User: Which surface of the target does this nanobody cover?

The target is conjugal transfer protein TrbA from Ruminococcus: MIKINLLKLLKERGMTQSELSEITGIRPSTICDMCNNNCAFLKLENIDKICSKLDCKLENFIEIVPSAERTDNESIKFI

The starting nanobody is: QVQLQESGGGLVQPGGSLRLSCAASGRIDSNYNMSWFRQAPGKEREFVAVAFRKGGMTFYADSVQGRFTVSRDDAKNTVYLQMNSLKPEDTAVYYCAIRVPLDDYDDRKYWGQGTQVTVSS

Predicted structure:
């Protein structure tokens, strides 16, 4: 499963989605969809802008996480 | 209740420098970021730079990266914009803004009245 960690990156920096939109020039709706993991696609240009501006590694922005499973009782682990 | 006053604008030759200041008055109890925007005639207002209170982080528009430096003096509630290597395309009204987060998605902005910067020979 692919997970976009943009909301976490913003919270760590005290930055709102509106501020990121202004800093990067990316449409507010596109940023909102990324924060909610509600994207059909990601433009490479937007990934480059975000990671460059936030000075973050690609692996901090997007990751592959295990599918949800019940391996250790009732809890589902997410990384 | 929060008021912003910009200063330092003026006429300068290409390649020159100016330093803008923006002093905030009133009580600001929350975490906030201080930013600069600009609006050239016939164009939309655009982001220039922001100085985050947290961590001393700064961010710049691509068009000014490496030429402009934003800084803040929290004791005076003042943000500065050092503008070097000025170009005619930097000509605009420069606006100071304070951004106070409302939630994770949006914020409230307080705007100054603007200061004119003109770069021409």
């Amino acid at each position: 499963m692919i997970k976009i960690n943009l909301l976490k990156l913003l919270k760590e920096r005290g930055m709102t989605q509106s501020e990121l939109s202004e800093i990067t020039g990316i449409r507010p709706s596109t940023i909102c969809d990324m924060c909610n993991n509600n994207c059909a696609f990601l433009k490479l240009e937007n990934i480059d802008k975000i990671c460059s501006k936030l000075d973050c590694k690609l692996e901090n922005f997007i990751e592959i996480v295990p599918s949800a499973e019940r391996t250790d009782n009732e809890s589902i682990k997410f990384i | 209740q929060v008021q912003l006053q910009e200063s330092g604008g003026g006429l300068v030759q290409p390649g020159g420098s100016l330093r803008l200041s923006c002093a905030a008055s009133g009580r600001i109890d929350s975490n906030y970021n201080m930013s600069w925007f600009r609006q050239a005639p016939g164009k939309e207002r655009e982001f220039v730079a922001v100085a985050f209170r947290k961590g001393g982080m700064t961010f710049y528009a691509d068009s000014v990266q490496g030429r402009f430096t934003v800084s803040r003096d929290d004791a005076k509630n003042t943000v500065y914009l050092q503008m070097n290597s000025l170009k005619p395309e930097d000509t605009a009204v420069y606006y100071c803004a304070i951004r106070v987060p409302l939630d994770d998605y949006d914020d409230r902005k307080y705007w100054g009245q603007g200061t004119q910067v003109t770069v021409s020979s």

Expert: It covers a mostly helical patch around target residues 10 to 23, plus nearby Lys53. There the target offers hydrophobic Met15 and Ile23, acidic Glu19 and Glu22, and a short loop with accessible backbone. All structures and binding outcomes here are computed, with no experiment behind them. Numbering is sequential along each chain, not by an antibody scheme.

User: Round one changes binder Tyr105 to Ser and Asp107 to Glu. Tyr105 rests on target Gln17 and pairs backbones with Ser18, while Asp107 hydrogen-bonds to target Thr16 near Glu19. Is this a gain in affinity?

Expert: Yes, predicted affinity improves greatly, and this becomes the baseline. Ser105 only grazes target Gln17, while Glu107 keeps the Thr16 bond and adds packing there. Binder Asn33 and Phe52 reach target Gly14, though framework bonds to target Lys53 disappear. The binder may sit better against the target's loop, but neither replacement is tested alone here.

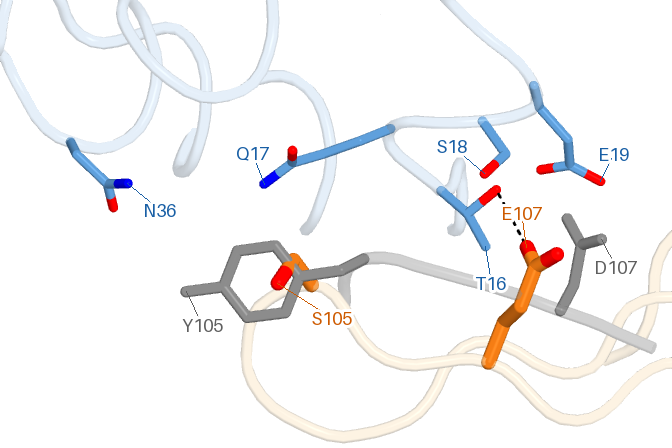
Binder Tyr105 to Ser and Asp107 to Glu, with old side chains gray, new ones orange, and target residues including Thr16 and Gln17 blue. In every panel, a dashed line is a polar contact in that particular model; the discussion ignores those that don't recur across predictions.

User: Next come binder Phe52 to Ile, Lys54 to Gln and Pro101 to Glu. On the target, Phe52 covers Gly14, Met15, Glu19 and Ile23, Lys54 meets Glu12 and Arg13, and Pro101 touches Gly14 and Thr16. Gain or loss?

Expert: Seemingly neither; predicted binding is about level, so the baseline stays. Ile52 keeps only target Met15, Gln54 preserves a bond to target Glu12's backbone, and Glu101 forms a salt bridge with target Lys11. New charge pairing may offset lost packing.

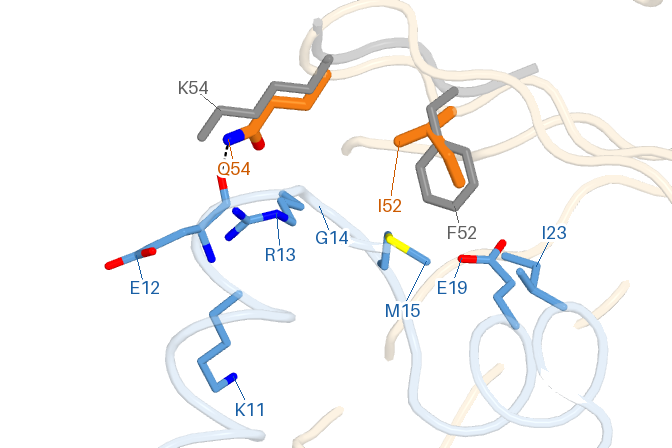
Binder Phe52 to Ile and Lys54 to Gln, near target Glu12, Arg13 and Met15.

User: Binder Phe59 lies against target Met15, Ile23 and Lys53. Which direction does binding move with Phe59 to Lys?

Expert: Downward, in the prediction. Lys59 keeps target Ile23 and bonds to the backbone of Lys53, but loses Met15. A charged chain probably covers this hydrophobic patch less well.

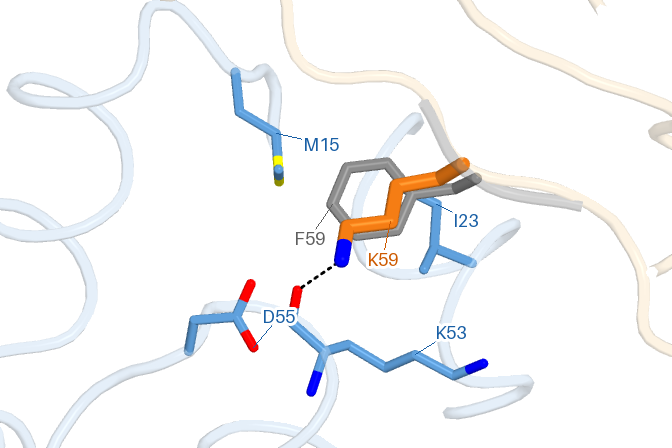
Binder Phe59 to Lys, beside target Met15, Ile23 and Lys53.

User: Take binder Phe59 to His on that patch, Pro101 to Trp over target Gly14 and Thr16, and Ser105 to Ala beside target Gln17. Does the set help or hurt?

Expert: It hurts predicted binding badly. His59 loses target Met15, Trp101 keeps proline's partners, and Ala105 makes no lasting contact. The more polar ring at 59 may be responsible, though the effects cannot be separated.

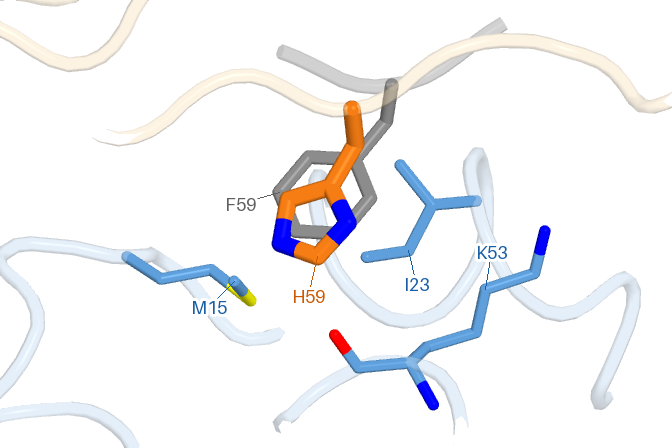
Binder Phe59 to His, with target Met15, Ile23 and Lys53.

User: Binder Met57 leans on target Arg13. Will the target be bound less tightly after Met57 to Arg?

Expert: No, more tightly, as modelled, and Arg57 joins the baseline. It leaves target Arg13 and hydrogen-bonds to the backbone of target Lys53. Meanwhile binder Ser105 settles against target Leu10, Met15 and Thr16. Arginine's long reach and hydrogen-bond donors plausibly secure this edge.

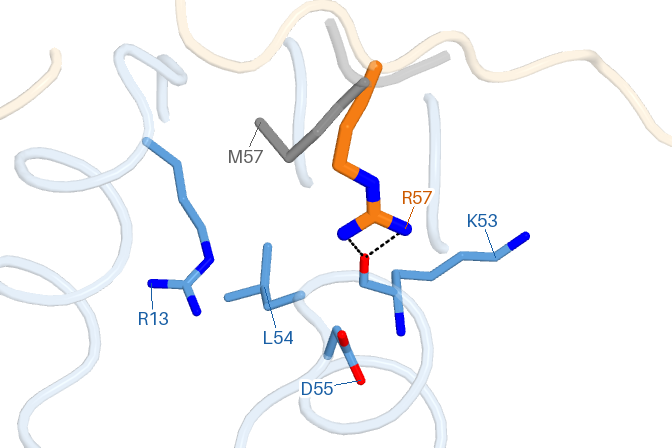
Binder Met57 to Arg, near target Arg13 and Lys53.

User: Binder Asn33 hydrogen-bonds to target Gly14 and Glu19, while binder Phe52 and Phe59 share target Met15 and Ile23. Do Asn33 to Phe, Phe52 to Leu and Phe59 to Ala leave binding intact?

Expert: No, predicted binding is severely impaired, and the nanobody cannot be placed reliably. Removing a polar anchor and both rings together probably leaves too little to hold it.

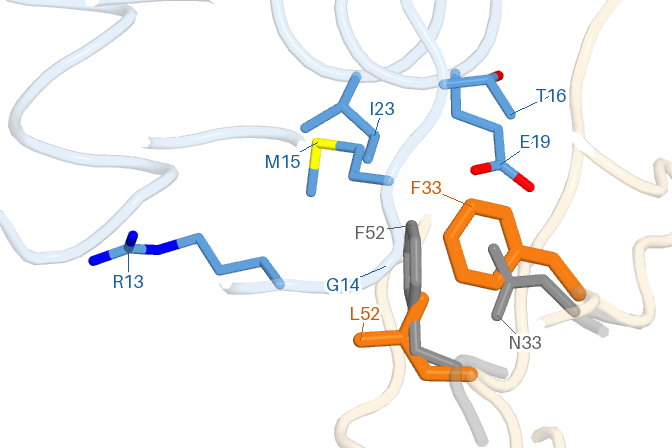
Binder Asn33 to Phe and Phe52 to Leu, laid onto the earlier pose near target Met15 and Glu19.

User: Binder Lys54 bonds to target Glu12's backbone and lies along Glu12 and Arg13. Is Lys54 to His a gain-of-affinity replacement?

Expert: No, it reduces predicted affinity. His54 only brushes those residues, perhaps because its stiff ring cannot follow the surface.

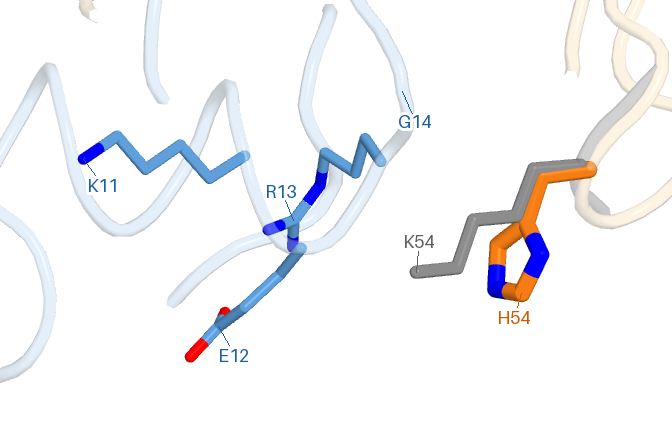
Binder Lys54 to His, beside target Glu12 and Arg13.

User: Binder Asp104 bonds through its backbone to target Gln17. Is Asp104 to Tyr a gain or a loss?

Expert: A large predicted loss. Tyr104 reaches target Leu7 and Lys11, but the Gln17 bond goes, and binder Ser105 loses target Leu10, Met15 and Thr16. The ring seems to pull the binder's CDR3 loop out of position.

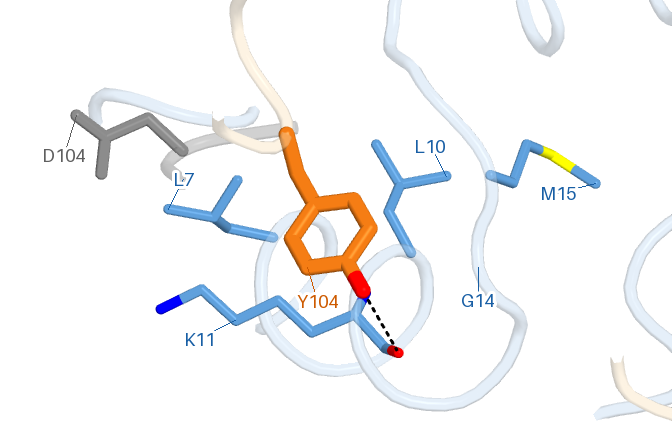
Binder Asp104 to Tyr, near target Leu7, Leu10 and Lys11.

User: Binder Phe59 covers the hydrophobic patch, and binder Pro101 and Glu107 touch target Thr16. Where does binding go with Phe59 to Asp, Pro101 to Gly and Glu107 to Pro?

Expert: Sharply downward in the prediction, with no trustworthy arrangement to read contacts from. Charge on a hydrophobic surface and an altered loop backbone could both contribute.

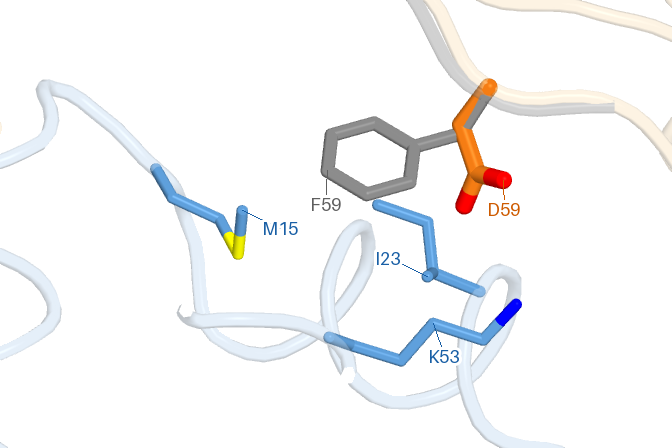
Binder Phe59 to Asp, laid onto the earlier pose by target Met15, Ile23 and Lys53.

User: This round pairs binder Phe59 to Leu, on the same patch, with Ser105 to Thr. The serine touches target Leu10 and Thr16 and bonds to the Met15 and Gln17 backbones. Help or hurt?

Expert: It hurts greatly, as computed. Leu59 only skims the patch, and Thr105 retains just a faint touch on target Gln17. Two anchors appear to loosen at once.

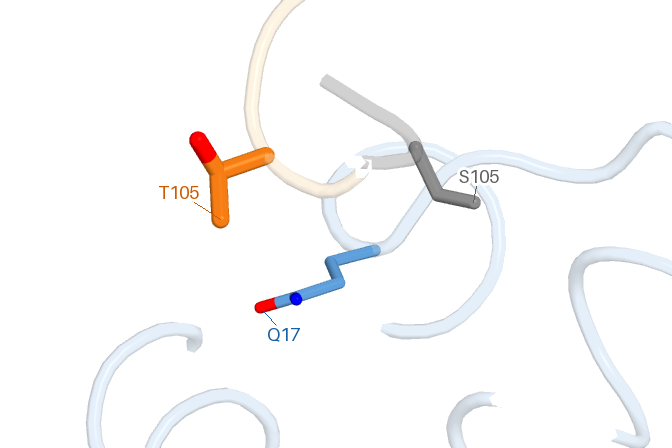
Binder Ser105 to Thr by target Gln17, with the old binder laid onto the new pose.

User: Binder Phe52 spans target Gly14, Met15, Glu19 and Ile23, and binder Lys54 holds target Glu12 and Arg13. Is binding less tight after Phe52 to Leu and Lys54 to Tyr?

Expert: Yes, it is expected to be less tight. Leu52 makes only glancing contacts and Tyr54 none that persist, while CDR3 loses bonds to target Met15 and Gln17. Either new shape may fit poorly.

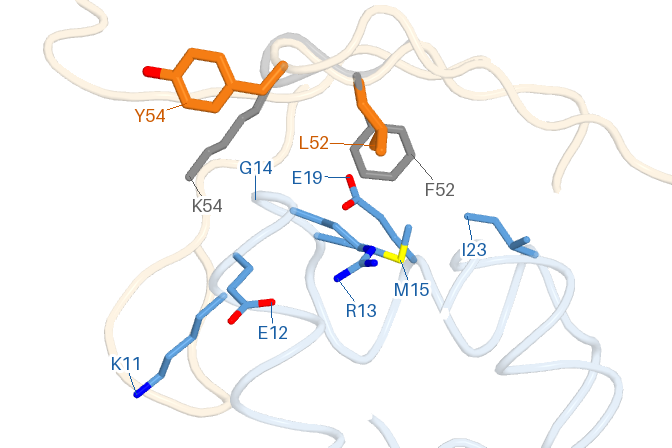
Binder Phe52 to Leu and Lys54 to Tyr, near target Arg13, Met15 and Glu19.

User: Does binder Phe52 to Lys alone, replacing that ring over target Met15 and its neighbours, leave binding intact?

Expert: No, it greatly impairs modelled binding, and no dependable pose emerges. Although target Glu19 is nearby, a positive charge apparently cannot substitute for hydrophobic packing.

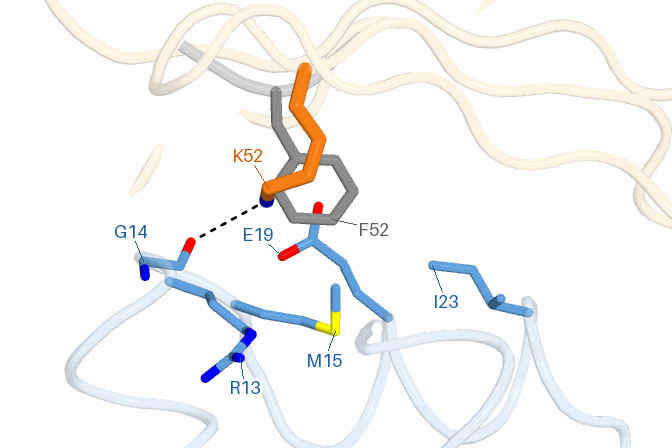
Binder Phe52 to Lys, with target Met15, Glu19 and Ile23.

User: Binder Ser105 nestles against target Leu10, Met15, Thr16 and Gln17. Does the reversal, Ser105 to Tyr, gain affinity?

Expert: No, predicted affinity falls. Tyr105 lies against target Gln17 and bonds to Asn36, giving up serine's backbone bonds. The ring seems too large for that niche, suggesting serine contributes to the first round's gain.

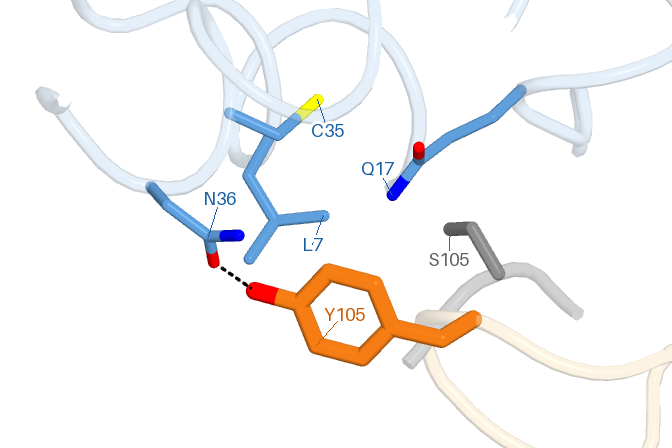
Binder Ser105 to Tyr near target Gln17 and Asn36, with the old binder laid onto the new pose.

User: From that same niche, is binder Ser105 to Glu a gain or a loss?

Expert: Seemingly a wash in predicted binding, so serine stays. Glu105 has no stable partner, but binder Asp106 takes up target Thr16 and Gln17, which may compensate.

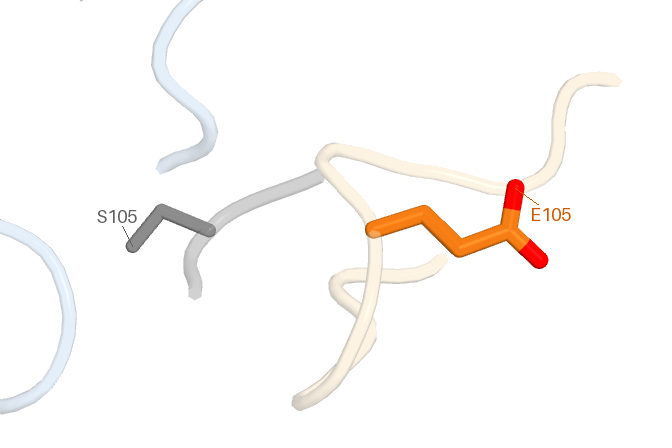
Binder Ser105 to Glu, with the old binder laid onto the new pose and no target residue close enough to draw.

User: Now binder Ser105 to Tyr, in that niche, comes with Asp106 to Gly, whose aspartate grazes target Thr16. Which way does binding move?

Expert: Downward, as modelled. Tyr105 touches target Leu7 instead of the niche, and Gly106 holds nothing consistently. Extra flexibility does not appear to rescue tyrosine.

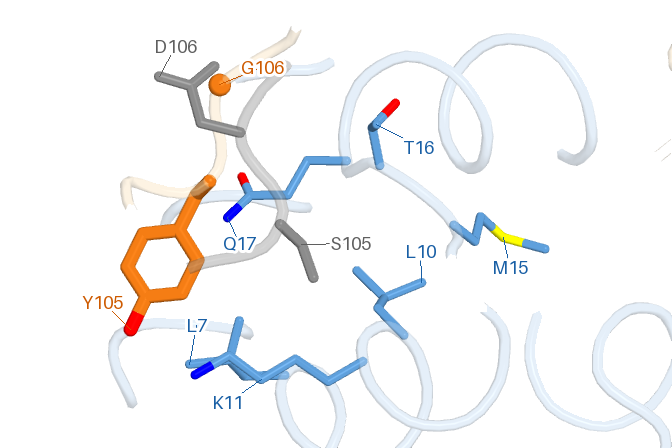
Binder Ser105 to Tyr and Asp106 to Gly, near target Leu7 and Thr16.

User: Binder Asp104 and Ser105 both make backbone bonds to target Gln17. Do Asp104 to Glu and Ser105 to Asp help or hurt?

Expert: They hurt predicted binding severely. Glu104 gains a salt bridge with target Lys11, but Asp105 disengages and both Gln17 bonds vanish. New charge pairs seemingly fail to repay the lost fit.

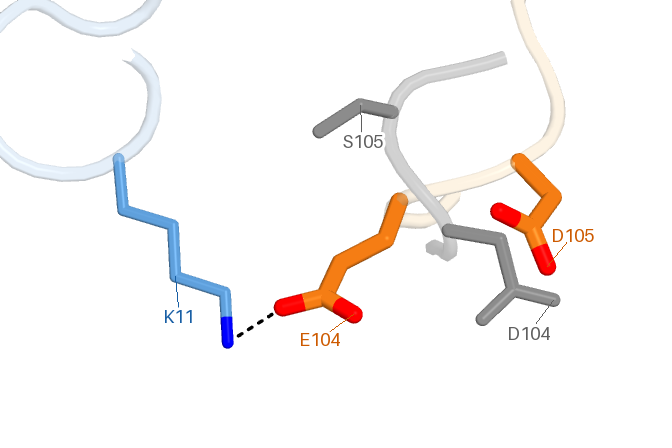
Binder Asp104 to Glu and Ser105 to Asp near target Lys11, with the old binder laid onto the new pose.

User: Consider binder Lys54 to Ile, Asp104 to Arg and Ser105 to Ala. On the target, the old residues hold Glu12 and Arg13, Gln17, and the Leu10 niche, respectively. Will binding be less tight?

Expert: No, it is predicted to be tighter, and all three enter the baseline. Ile54 rests on target Arg13. Arg104 keeps the backbone bond to target Gln17, touches Leu7 and hydrogen-bonds to Asn36. Ala105 retains target Leu10, Thr16 and the Gln17 backbone bond. Extending the contacts without unseating CDR3 may explain the gain, but no single replacement can be credited.

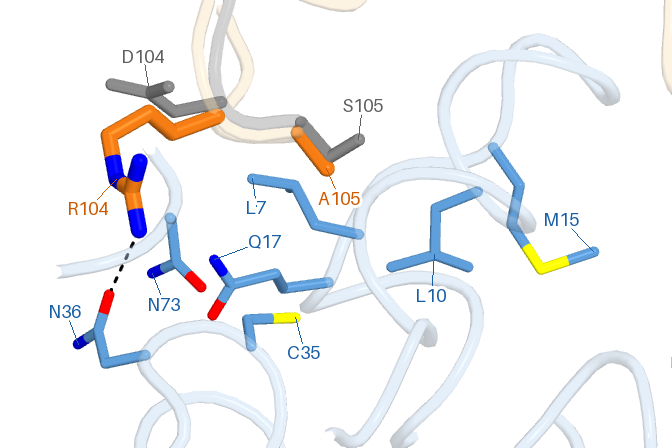
Binder Asp104 to Arg and Ser105 to Ala, with target Leu7, Leu10, Gln17 and Asn36.

User: Binder Phe59 now touches target Ile23 and Lys53. Does Phe59 to Leu alone leave binding intact?

Expert: No, predicted binding drops steeply. Leu59 keeps only target Ile23, and binder Arg57 sits near the like charge of target Arg13. Hydrophobicity alone seems insufficient here.

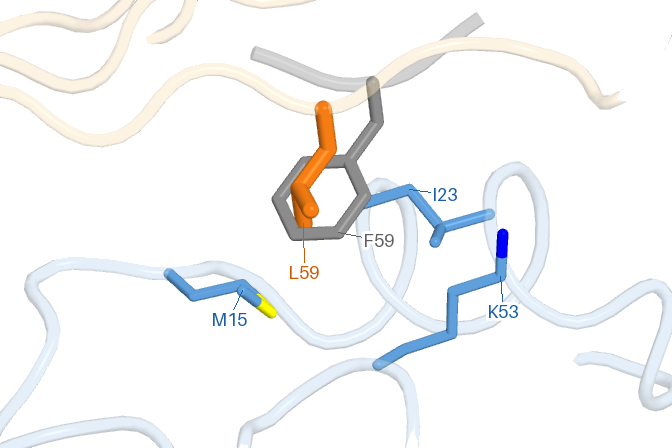
Binder Phe59 to Leu, beside target Met15, Ile23 and Lys53.

User: Starting from those same contacts, is binder Phe59 to Trp a gain-of-affinity replacement?

Expert: No, it reduces computed affinity. Trp59 keeps both partners, but binder Arg57 loses its bond to target Lys53's backbone. The larger ring may displace its neighbour.

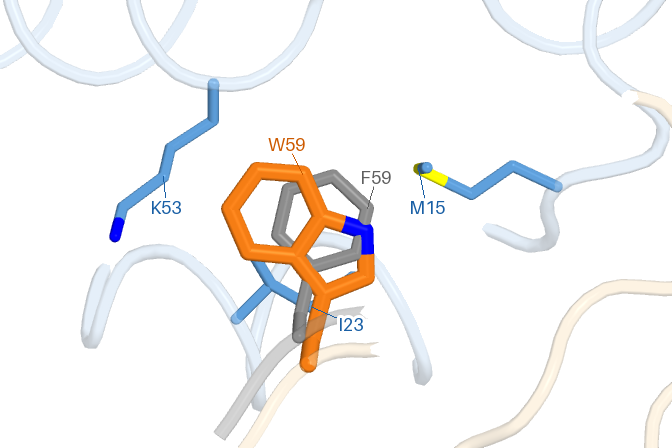
Binder Phe59 to Trp, against target Met15, Ile23 and Lys53.

User: Which design comes out best, and what does this target want?

Expert: The best carries binder Lys54 to Ile, Met57 to Arg, Asp104 to Arg, Tyr105 to Ala and Asp107 to Glu. It is predicted to bind far better than the start, with a confidently modelled interface.

Its sequence is: QVQLQESGGGLVQPGGSLRLSCAASGRIDSNYNMSWFRQAPGKEREFVAVAFRIGGRTFYADSVQGRFTVSRDDAKNTVYLQMNSLKPEDTAVYYCAIRVPLDRADERKYWGQGTQVTVSS

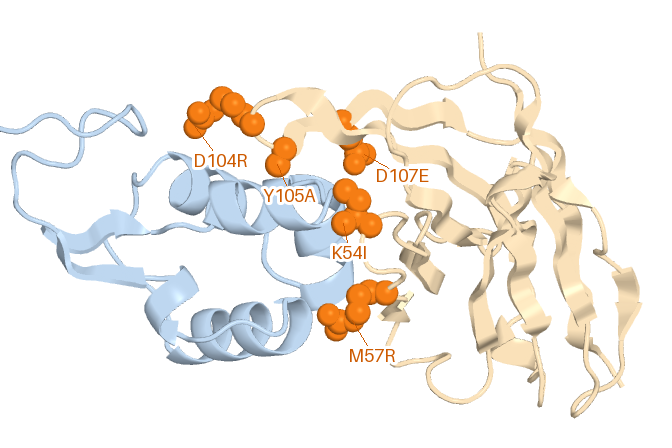
The whole final complex, with the target pale blue, the binder pale orange and side chains that differ from the start as orange spheres.

The predictions favor phenylalanine at binder positions 52 and 59, over the target's Met15, Ile23 and Lys53 surface. Every variant changing 59 fares worse, and isoleucine at 52 breaks even in a combination that may compensate for it. Around this core, binder Asn33 and Arg99 meet target Glu19 and Glu22, framework Phe37 and Phe47 add packing, and arginine at binder 57 reaches the backbone of target Lys53.

They also favor a CDR3 lying close along target Thr16 and Gln17. Serine or alanine at binder 105 allows backbone pairing there, while glutamate is tolerated with a neighbour taking over. Binder Ile54, Arg104 and Glu107 belong to favorable combinations, though their separate worth is unknown.

The binder replacements to avoid, on these predictions, are lysine at 52 or 59, leucine or tryptophan at 59, histidine at 54, tyrosine at 104 or 105, and changes that gain a salt bridge at the cost of CDR3's backbone bonds.